Designing a minibinder against a Parcubacteria DUF86 protein

The target is a DUF86 domain-containing protein from the Parcubacteria group.

Target sequence: MSPKTARILKTIDELENYLAKLTKSQKYSLADFKQDWHIYYSVERLLQLSIESIIEIGEMVIGLAKLKKPEIYRETFDILAEAGIINLTLALKLQRLTEFRNKLVHAYSTLPLERIYQIYTKDFECIPKFVSSIRKFLTSHNV

Starting binder sequence: ESPALKAMEAEFERALETLAGMQDDAKENGKSSELISAIISTYLATSKLGDRASRIFREELAQ

Computed backbone of the complex, before any changes:
């Protein structure tokens, strides 16, 4: 197993740990988010870490597969989709998560709690699908 | 801010959603690799064009 593949797998393991914690937290309602800042901050932080891991994995896979380097921020998932590593529906959902993460980093206090809850409940499933697609790709290329 | 800019960005997003769905349908129905490749090429071109247009319009309207 190459050092590059090992690093990708380690980052996937970290992402799966974040996902496990997010899954356990999915019992919480919007009212719980509004009433308990520990719940809301924990979910927000886990989402941010998960999205950052997804971006890092995407960039490492581009390097491993020797694909064209992204010229602009949103190209990472387009490049993976062009290579057939993820489908276009998944690429589009992941690009939307990148936009959400950019707002978390660059805009304090303006993101409504409801928007975070929406991501956590509606868009969460694309993350396990991304992990599955990357694992399938790595397995197919470790003959 | 600009309603026209927001409407244009929404139309590009809708086009990308349509193309992504077209890929899913084409694969599910066993359509040719030529059709699937054309869908991907159209998606990538639309994505680049929408991003470039949004960046230019947003920059010029901020001045």
């Amino acid at each position: 197993m190459s050092p590059k593949t090992a690093r990708i797998l380690k980052t996937i393991d970290e992402l799966e740990n974040y996902l496990a914690k997010l899954t356990k937290s999915q019992k919480y309602s919007l009212a719980d988010f509004k009433q308990d800042w520990h719940i809301y901050y924990s979910v927000e932080r886990l989402l941010q870490l998960s999205i950052e891991s997804i971006i890092e994995i995407g960039e490492m896979v581009i390097g491993l597969a020797k694909l064209k380097k992204p010229e602009i921020y949103r190209e990472t998932f387009d490049i993976l989709a062009e290579a057939g590593i993820i489908n276009l529906t998944l690429a589009l959902k992941l690009q939307r998560l990148t936009e959400f993460r950019n707002k978390l980093v660059h805009a304090y206090s303006t993101l409504p709690l409801e928007r975070i809850y929406q991501i956590y409940t509606k868009d969460f499933e694309c993350i396990p699908k991304f992990v599955s697609s990357i694992r399938k790709f790595l397995t197919s290329h470790n003959v | 801010e600009s309603p026209a800019l927001k409407a244009m960005e929404a139309e590009f997003e809708r086009a990308l959603e349509t193309l992504a769905g077209m890929q899913d349908d084409a694969k599910e129905n066993g359509k040719s690799s030529e059709l699937i490749s054309a869908i991907i090429s159209t998606y990538l071109a639309t994505s680049k064009l929408g991003d470039r247009a949004s960046r230019i319009f947003r920059e010029e309207l901020a001045q």

Every structure and outcome here is computed, and none comes from a measurement.

Q: What do L16F, E17Q and Y43E do to the starting binder?

A: Predicted binding is much weaker, and the binder has no reliable placement. In its first helix, L16 and E17 lay against target L92, with E17 also forming a salt bridge to target R96. In its second, Y43 rested on target L88. Losing a charge pair, adding bulk or putting an acid beside a leucine could each be responsible.

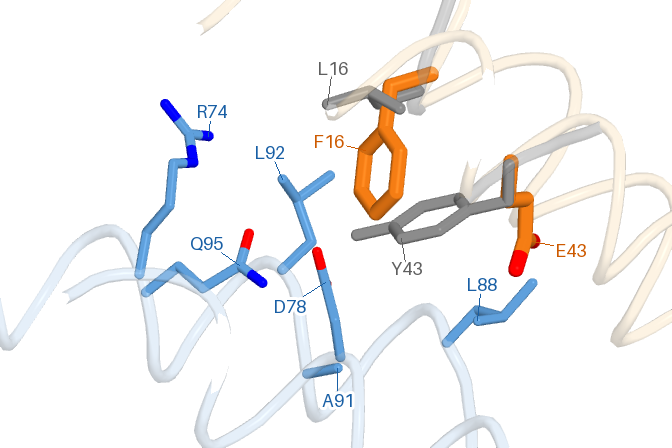
L16F and Y43E laid onto the earlier pose near target L88 and L92, with old side chains gray, new ones orange and target residues blue. Throughout, dashed lines are the polar contacts of just the one model drawn; the text counts only contacts that most of the models share.

Q: How does the starting binder fare with E13Q, L19P and K48P?

A: It is predicted to bind far worse, with no dependable pose. Binder E13 had a salt bridge to target R96, which neutral glutamine cannot form. L19 only grazed target L88, and K48 sat near the like-charged target K68, but both are within helices, which proline tends to disrupt.

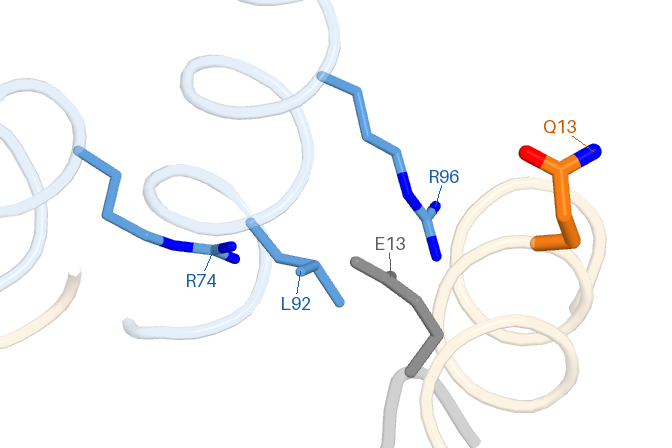
E13Q laid onto the earlier pose, with target R74, L92 and R96.

Q: What about Q23E, D51Q and R55E?

A: This is a better predicted binder, and it becomes the working design. In the first helix, E23 keeps glutamine's contact with target L88 and the hydrogen bond to its backbone, and also meets target N87. In the second, Q51 gives up the salt bridge to target R74 but lies against it and I72. Position 55, previously out of steady contact, brushes target I72, and binder I40 now reaches target L88. The broader contact may explain the gain, though no single mutation can be credited.

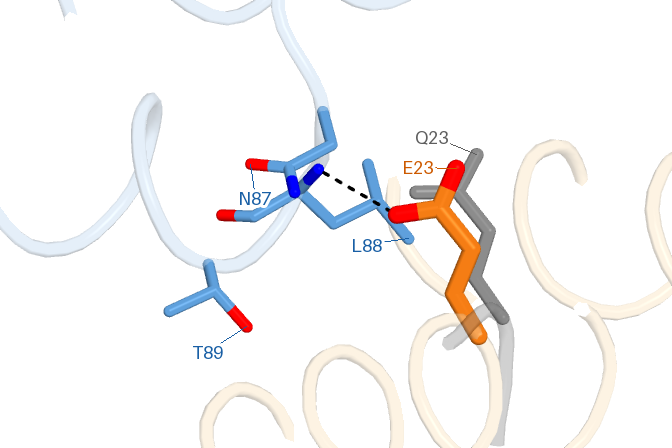
Q23E beside target N87, L88 and T89.

Q: What happens when E13D and K31G are added?

A: Predicted binding is stronger, so both mutations join the working design. The shorter D13 retains the salt bridge to target R96, while loop position 31 has no lasting target contact as either lysine or glycine. Binder E17 stops lying against target R96 but keeps its salt bridge, and Q51 eases away from target R74. These contacts do not explain the improvement.

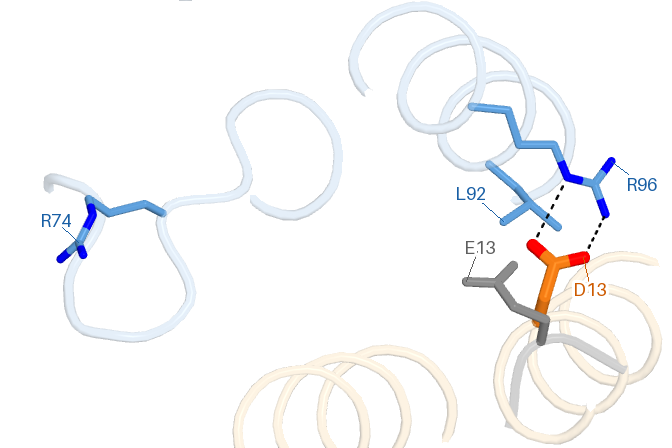
E13D with target R74, L92 and R96.

Q: Do R52I and E55L make a difference?

A: Predicted binding is about the same, and the working design stays. Neither of these second-helix positions holds a steady target contact in the working design or the variant, so the new hydrophobic side chains seem to have nothing to bury against.

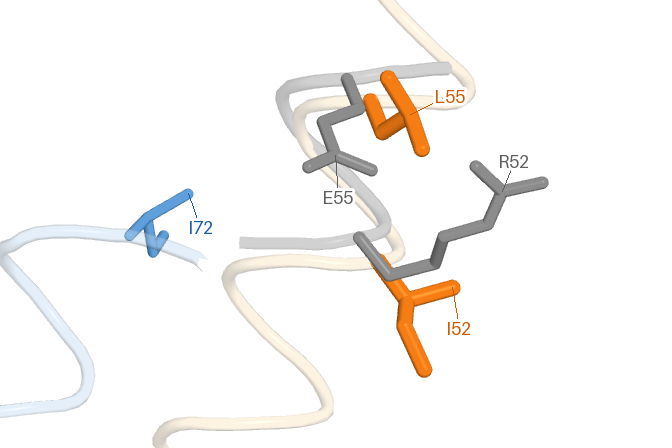
R52I and E55L, with target I72.

Q: What comes of Y43Q with L44W?

A: The variant is a far poorer predicted binder, and its position is uncertain. Binder Y43 covered target L88, and L44 fitted against target D78 and E82. Glutamine offers less nonpolar surface than tyrosine, while tryptophan may be too large for the space leucine filled.

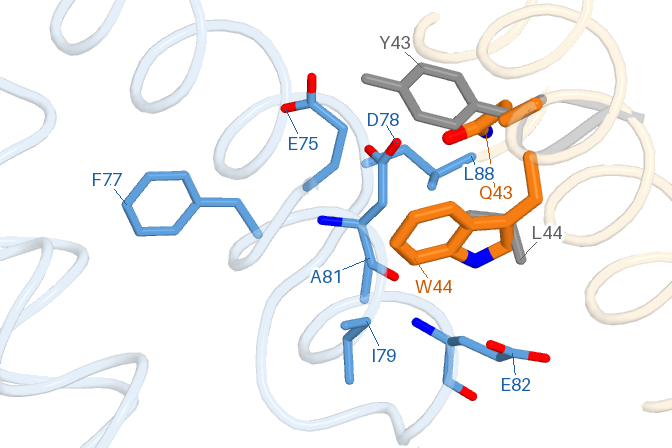
L44W and Y43Q laid onto the earlier pose near target D78, E82 and L88.

Q: And D24K with Y43R?

A: Predicted binding is much weaker, with no trustworthy pose. Binder D24, in the first helix, made a hydrogen bond to target T89, and lysine cannot accept such a bond as aspartate can. Arginine at 43 brings a charge to where an aromatic ring met target L88. Either could be costly.

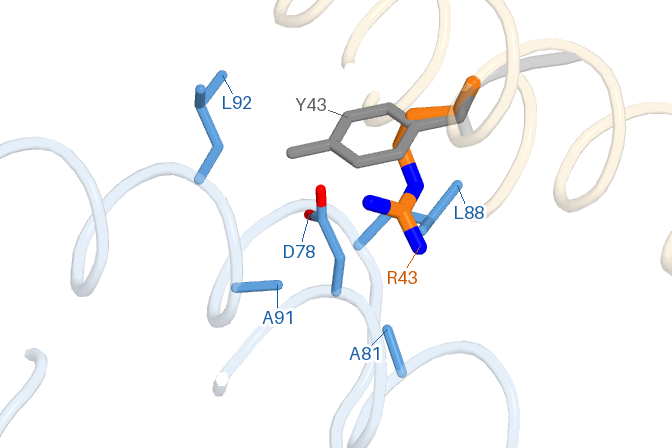
Y43R laid onto the earlier pose near target D78, L88 and L92.

Q: How do E23D, I40F and Y43F work together?

A: The design is predicted to bind far worse and cannot be placed reliably. All three binder positions touched target L88. Aspartate may be too short for E23's hydrogen bond to that backbone, phenylalanine may crowd position 40, and position 43 loses its hydroxyl. Chemically similar replacements can apparently add up to a poor fit.

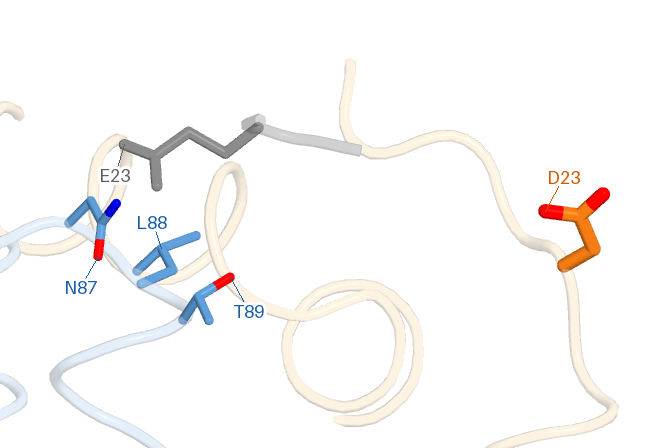
E23D laid onto the earlier pose beside target N87, L88 and T89.

Q: What is the effect of S47K, K48R and Q51E in the second helix?

A: Predicted binding is essentially unchanged, and the mutations are not kept. Binder K47 replaces serine's hydrogen bond to target D78 with a salt bridge and side-chain contact. Position 48 stays clear of the target, and 51 shifts from skimming target I72 and E75 to skimming R74. Binder D24 also gains a hydrogen bond to target N87, and E17 settles against target R96 again. Exposed charge pairs compete with water, which may be why the additions bring no net benefit.

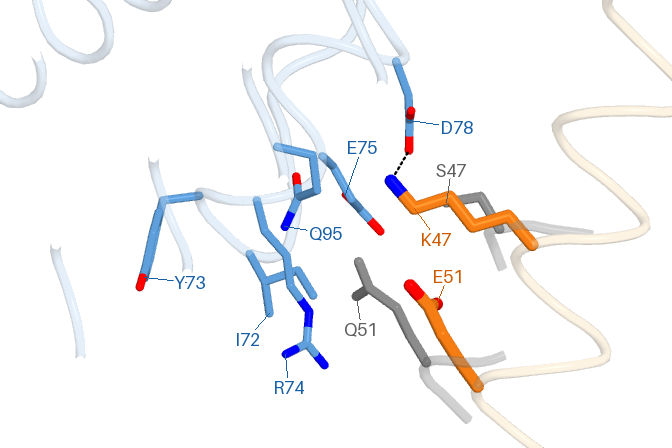
S47K and Q51E near target I72, R74, E75 and D78.

Q: Where do E23K and L44A lead?

A: To a much poorer predicted binder without a settled pose. Lysine reverses the charge of binder E23, which lay against target N87 and L88 and bonded to the L88 backbone. Alanine removes most of the side chain that met target D78 and E82, so both helices may lose their hold.

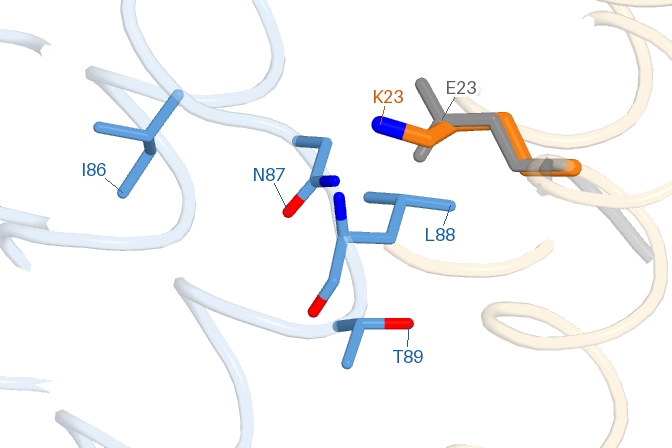
E23K laid onto the earlier pose beside target N87, L88 and T89.

Q: What do L16Y and D24M do?

A: Predicted binding is far weaker. Binder Y16 keeps leucine's contact with target L92 and extends to R74, and E17 again lies against target R96. M24, however, loses the hydrogen bond to target T89 and finds no steady partner. That loss is a plausible cause, though the larger tyrosine may contribute.

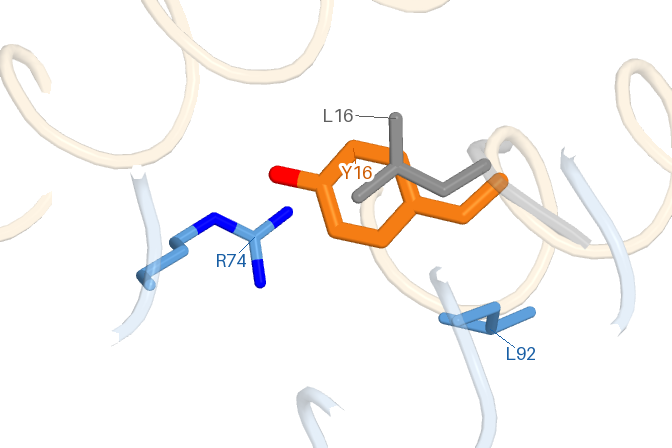
L16Y with target R74 and L92.

Q: How about Y43R, L44F and Q51E?

A: This variant is predicted to bind much worse, and its placement is unclear. It swaps the ring over target L88 for a charge and puts a bulkier group where leucine met target D78 and E82. Binder Q51 made only glancing contacts, and Q51E appeared earlier without overall harm, so 43 and 44 are the likelier causes.

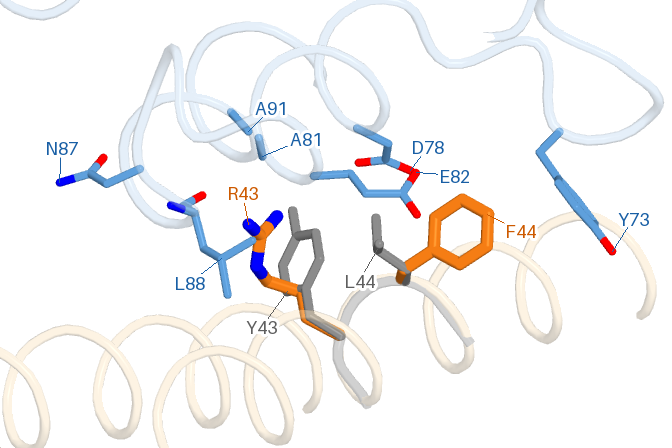
L44F and Y43R laid onto the earlier pose near target D78, E82 and L88.

Q: What follows from A20M, D24Y and Y43W?

A: Predicted binding is much weaker, and the binder adopts a different pose. Its small A20 had nestled against target L88 and T89, with D24 bonded to T89 and Y43 on L88. Now M20 meets target R96, F100 and R115, Y24 meets K122, and W43 meets R96, E99 and F100. The larger side chains probably no longer fit the original site.

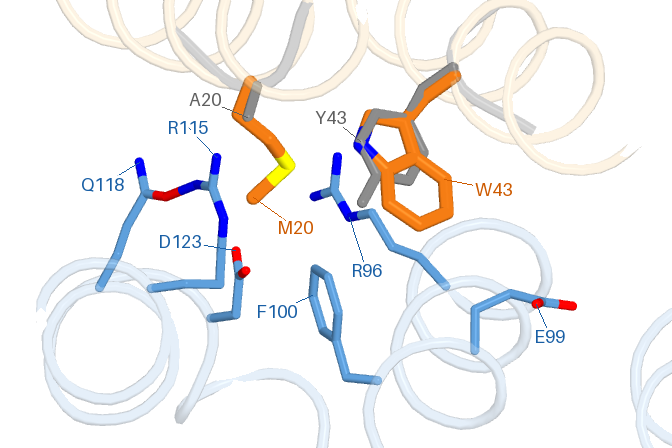
A20M and Y43W, with the old binder laid onto the new pose, near target R96, E99, F100 and R115.

Q: What about E17R, A20G and L44N?

A: The result is a far poorer predicted binder with no dependable placement. Binder R17 would confront target R96 with a like charge in place of a salt bridge. Glycine removes the methyl group that touched target L88 and T89 and can loosen a helix, while asparagine makes the contact with target D78 and E82 polar. Their effects cannot be separated.

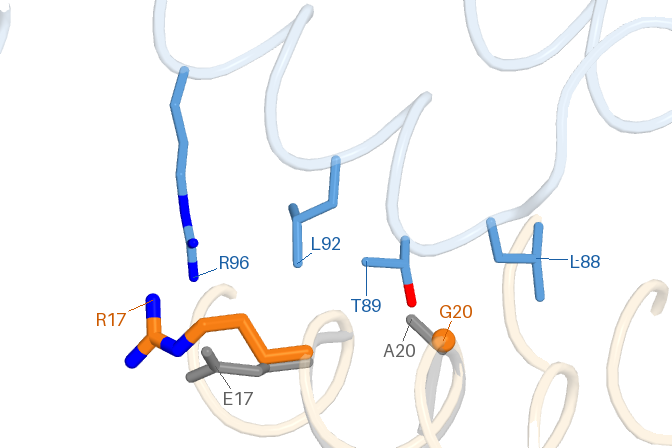
E17R and A20G laid onto the earlier pose, with target L88, T89, L92 and R96.

Q: How does the working design respond to K27E and Q51L?

A: It is predicted to bind far worse, and the pose becomes uncertain. Binder K27, in the first helix, only brushed target N87, and Q51 only brushed target I72 and E75. Such light contacts do not account for so large a drop.

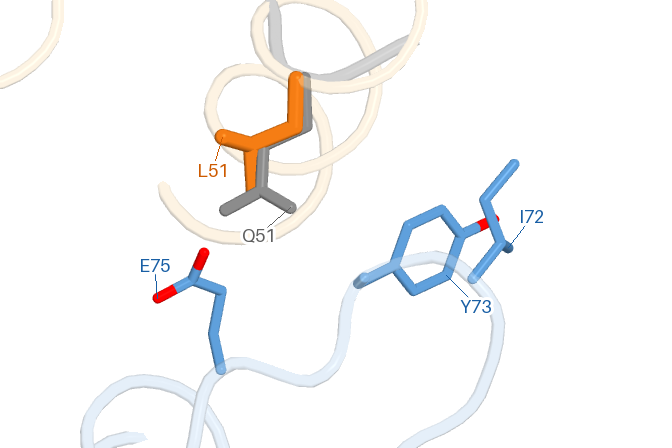
Q51L laid onto the earlier pose near target I72, Y73 and E75.

Q: What do D13Q and D24E change?

A: Predicted binding is much weaker. Binder Q13 merely grazes target L92 and R96, and its salt bridge is gone. E24 keeps its charge but loses the hydrogen bond to target T89. This suggests that charge matters at 13 and length at 24, although either loss could dominate.

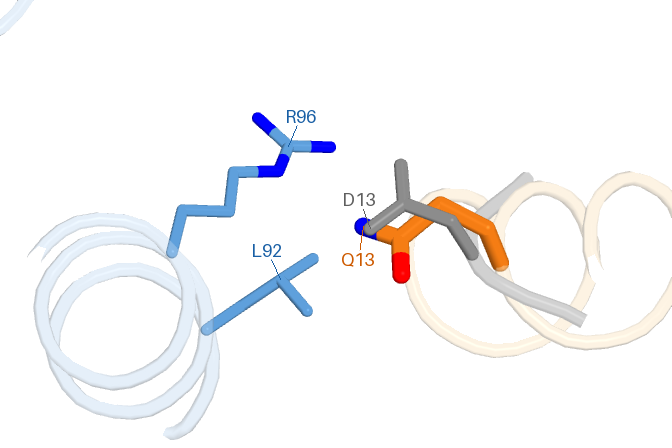
D13Q with target L92 and R96.

Q: What happens with I40Y and R52S?

A: The variant is a much poorer predicted binder and has no reliable pose. Binder I40 rested against target L88, whereas R52 had no steady contact. Crowding by tyrosine would fit the earlier trial containing I40F, but serine could also weaken the second helix.

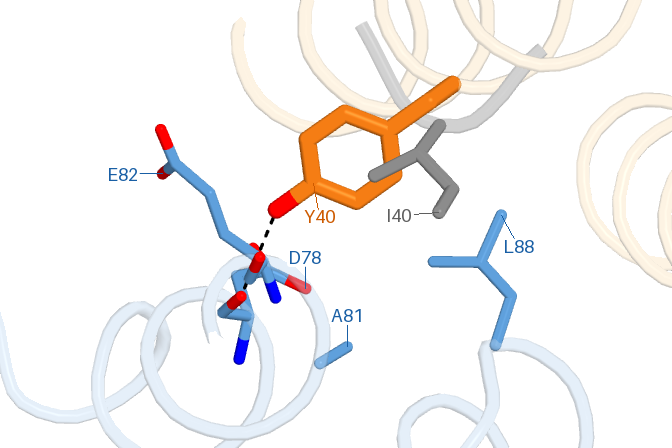
I40Y near target D78, A81, E82 and L88.

The best design overall carries Q23E, D51Q and R55E together with E13D and K31G. It is predicted to bind far better than the start, and its modelled interface is confident.

Final binder sequence: ESPALKAMEAEFDRALETLAGMEDDAKENGGSSELISAIISTYLATSKLGQRASEIFREELAQ

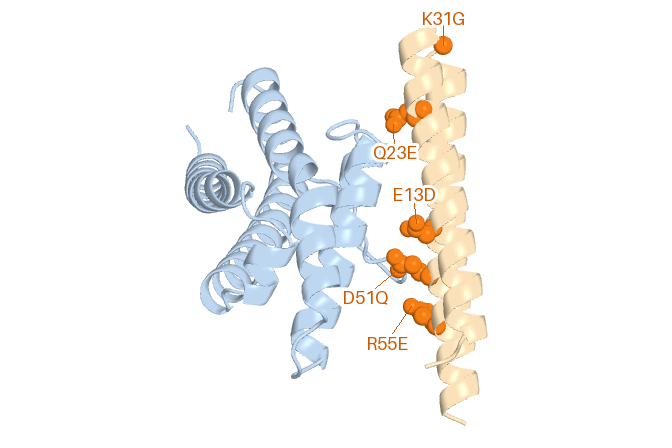
The whole final complex, with the target pale blue, the binder pale orange and side chains that differ from the start as orange spheres.

The predictions favor a close fit around target L88, T89 and L92, flanked by polar contacts. On the binder's first helix, that means acids at 13 and 17 facing target R96, leucine at 16 against L92 and a small alanine at 20. Glutamate at 23 reaches the target's L88 backbone, and aspartate at 24 bonds to T89. On the second helix, they favor I40 and Y43 against target L88, a medium-sized leucine at 44 against D78 and E82, and a partner for D78 at 47, where serine suffices.

The predictions disfavor bulkier residues at 16, 20, 40 and 44, shrinking 44, replacing D24 or Y43, removing the acids facing target R96, and placing proline in the helices. Since the mutations always came in groups, these are patterns and no one position is proven essential.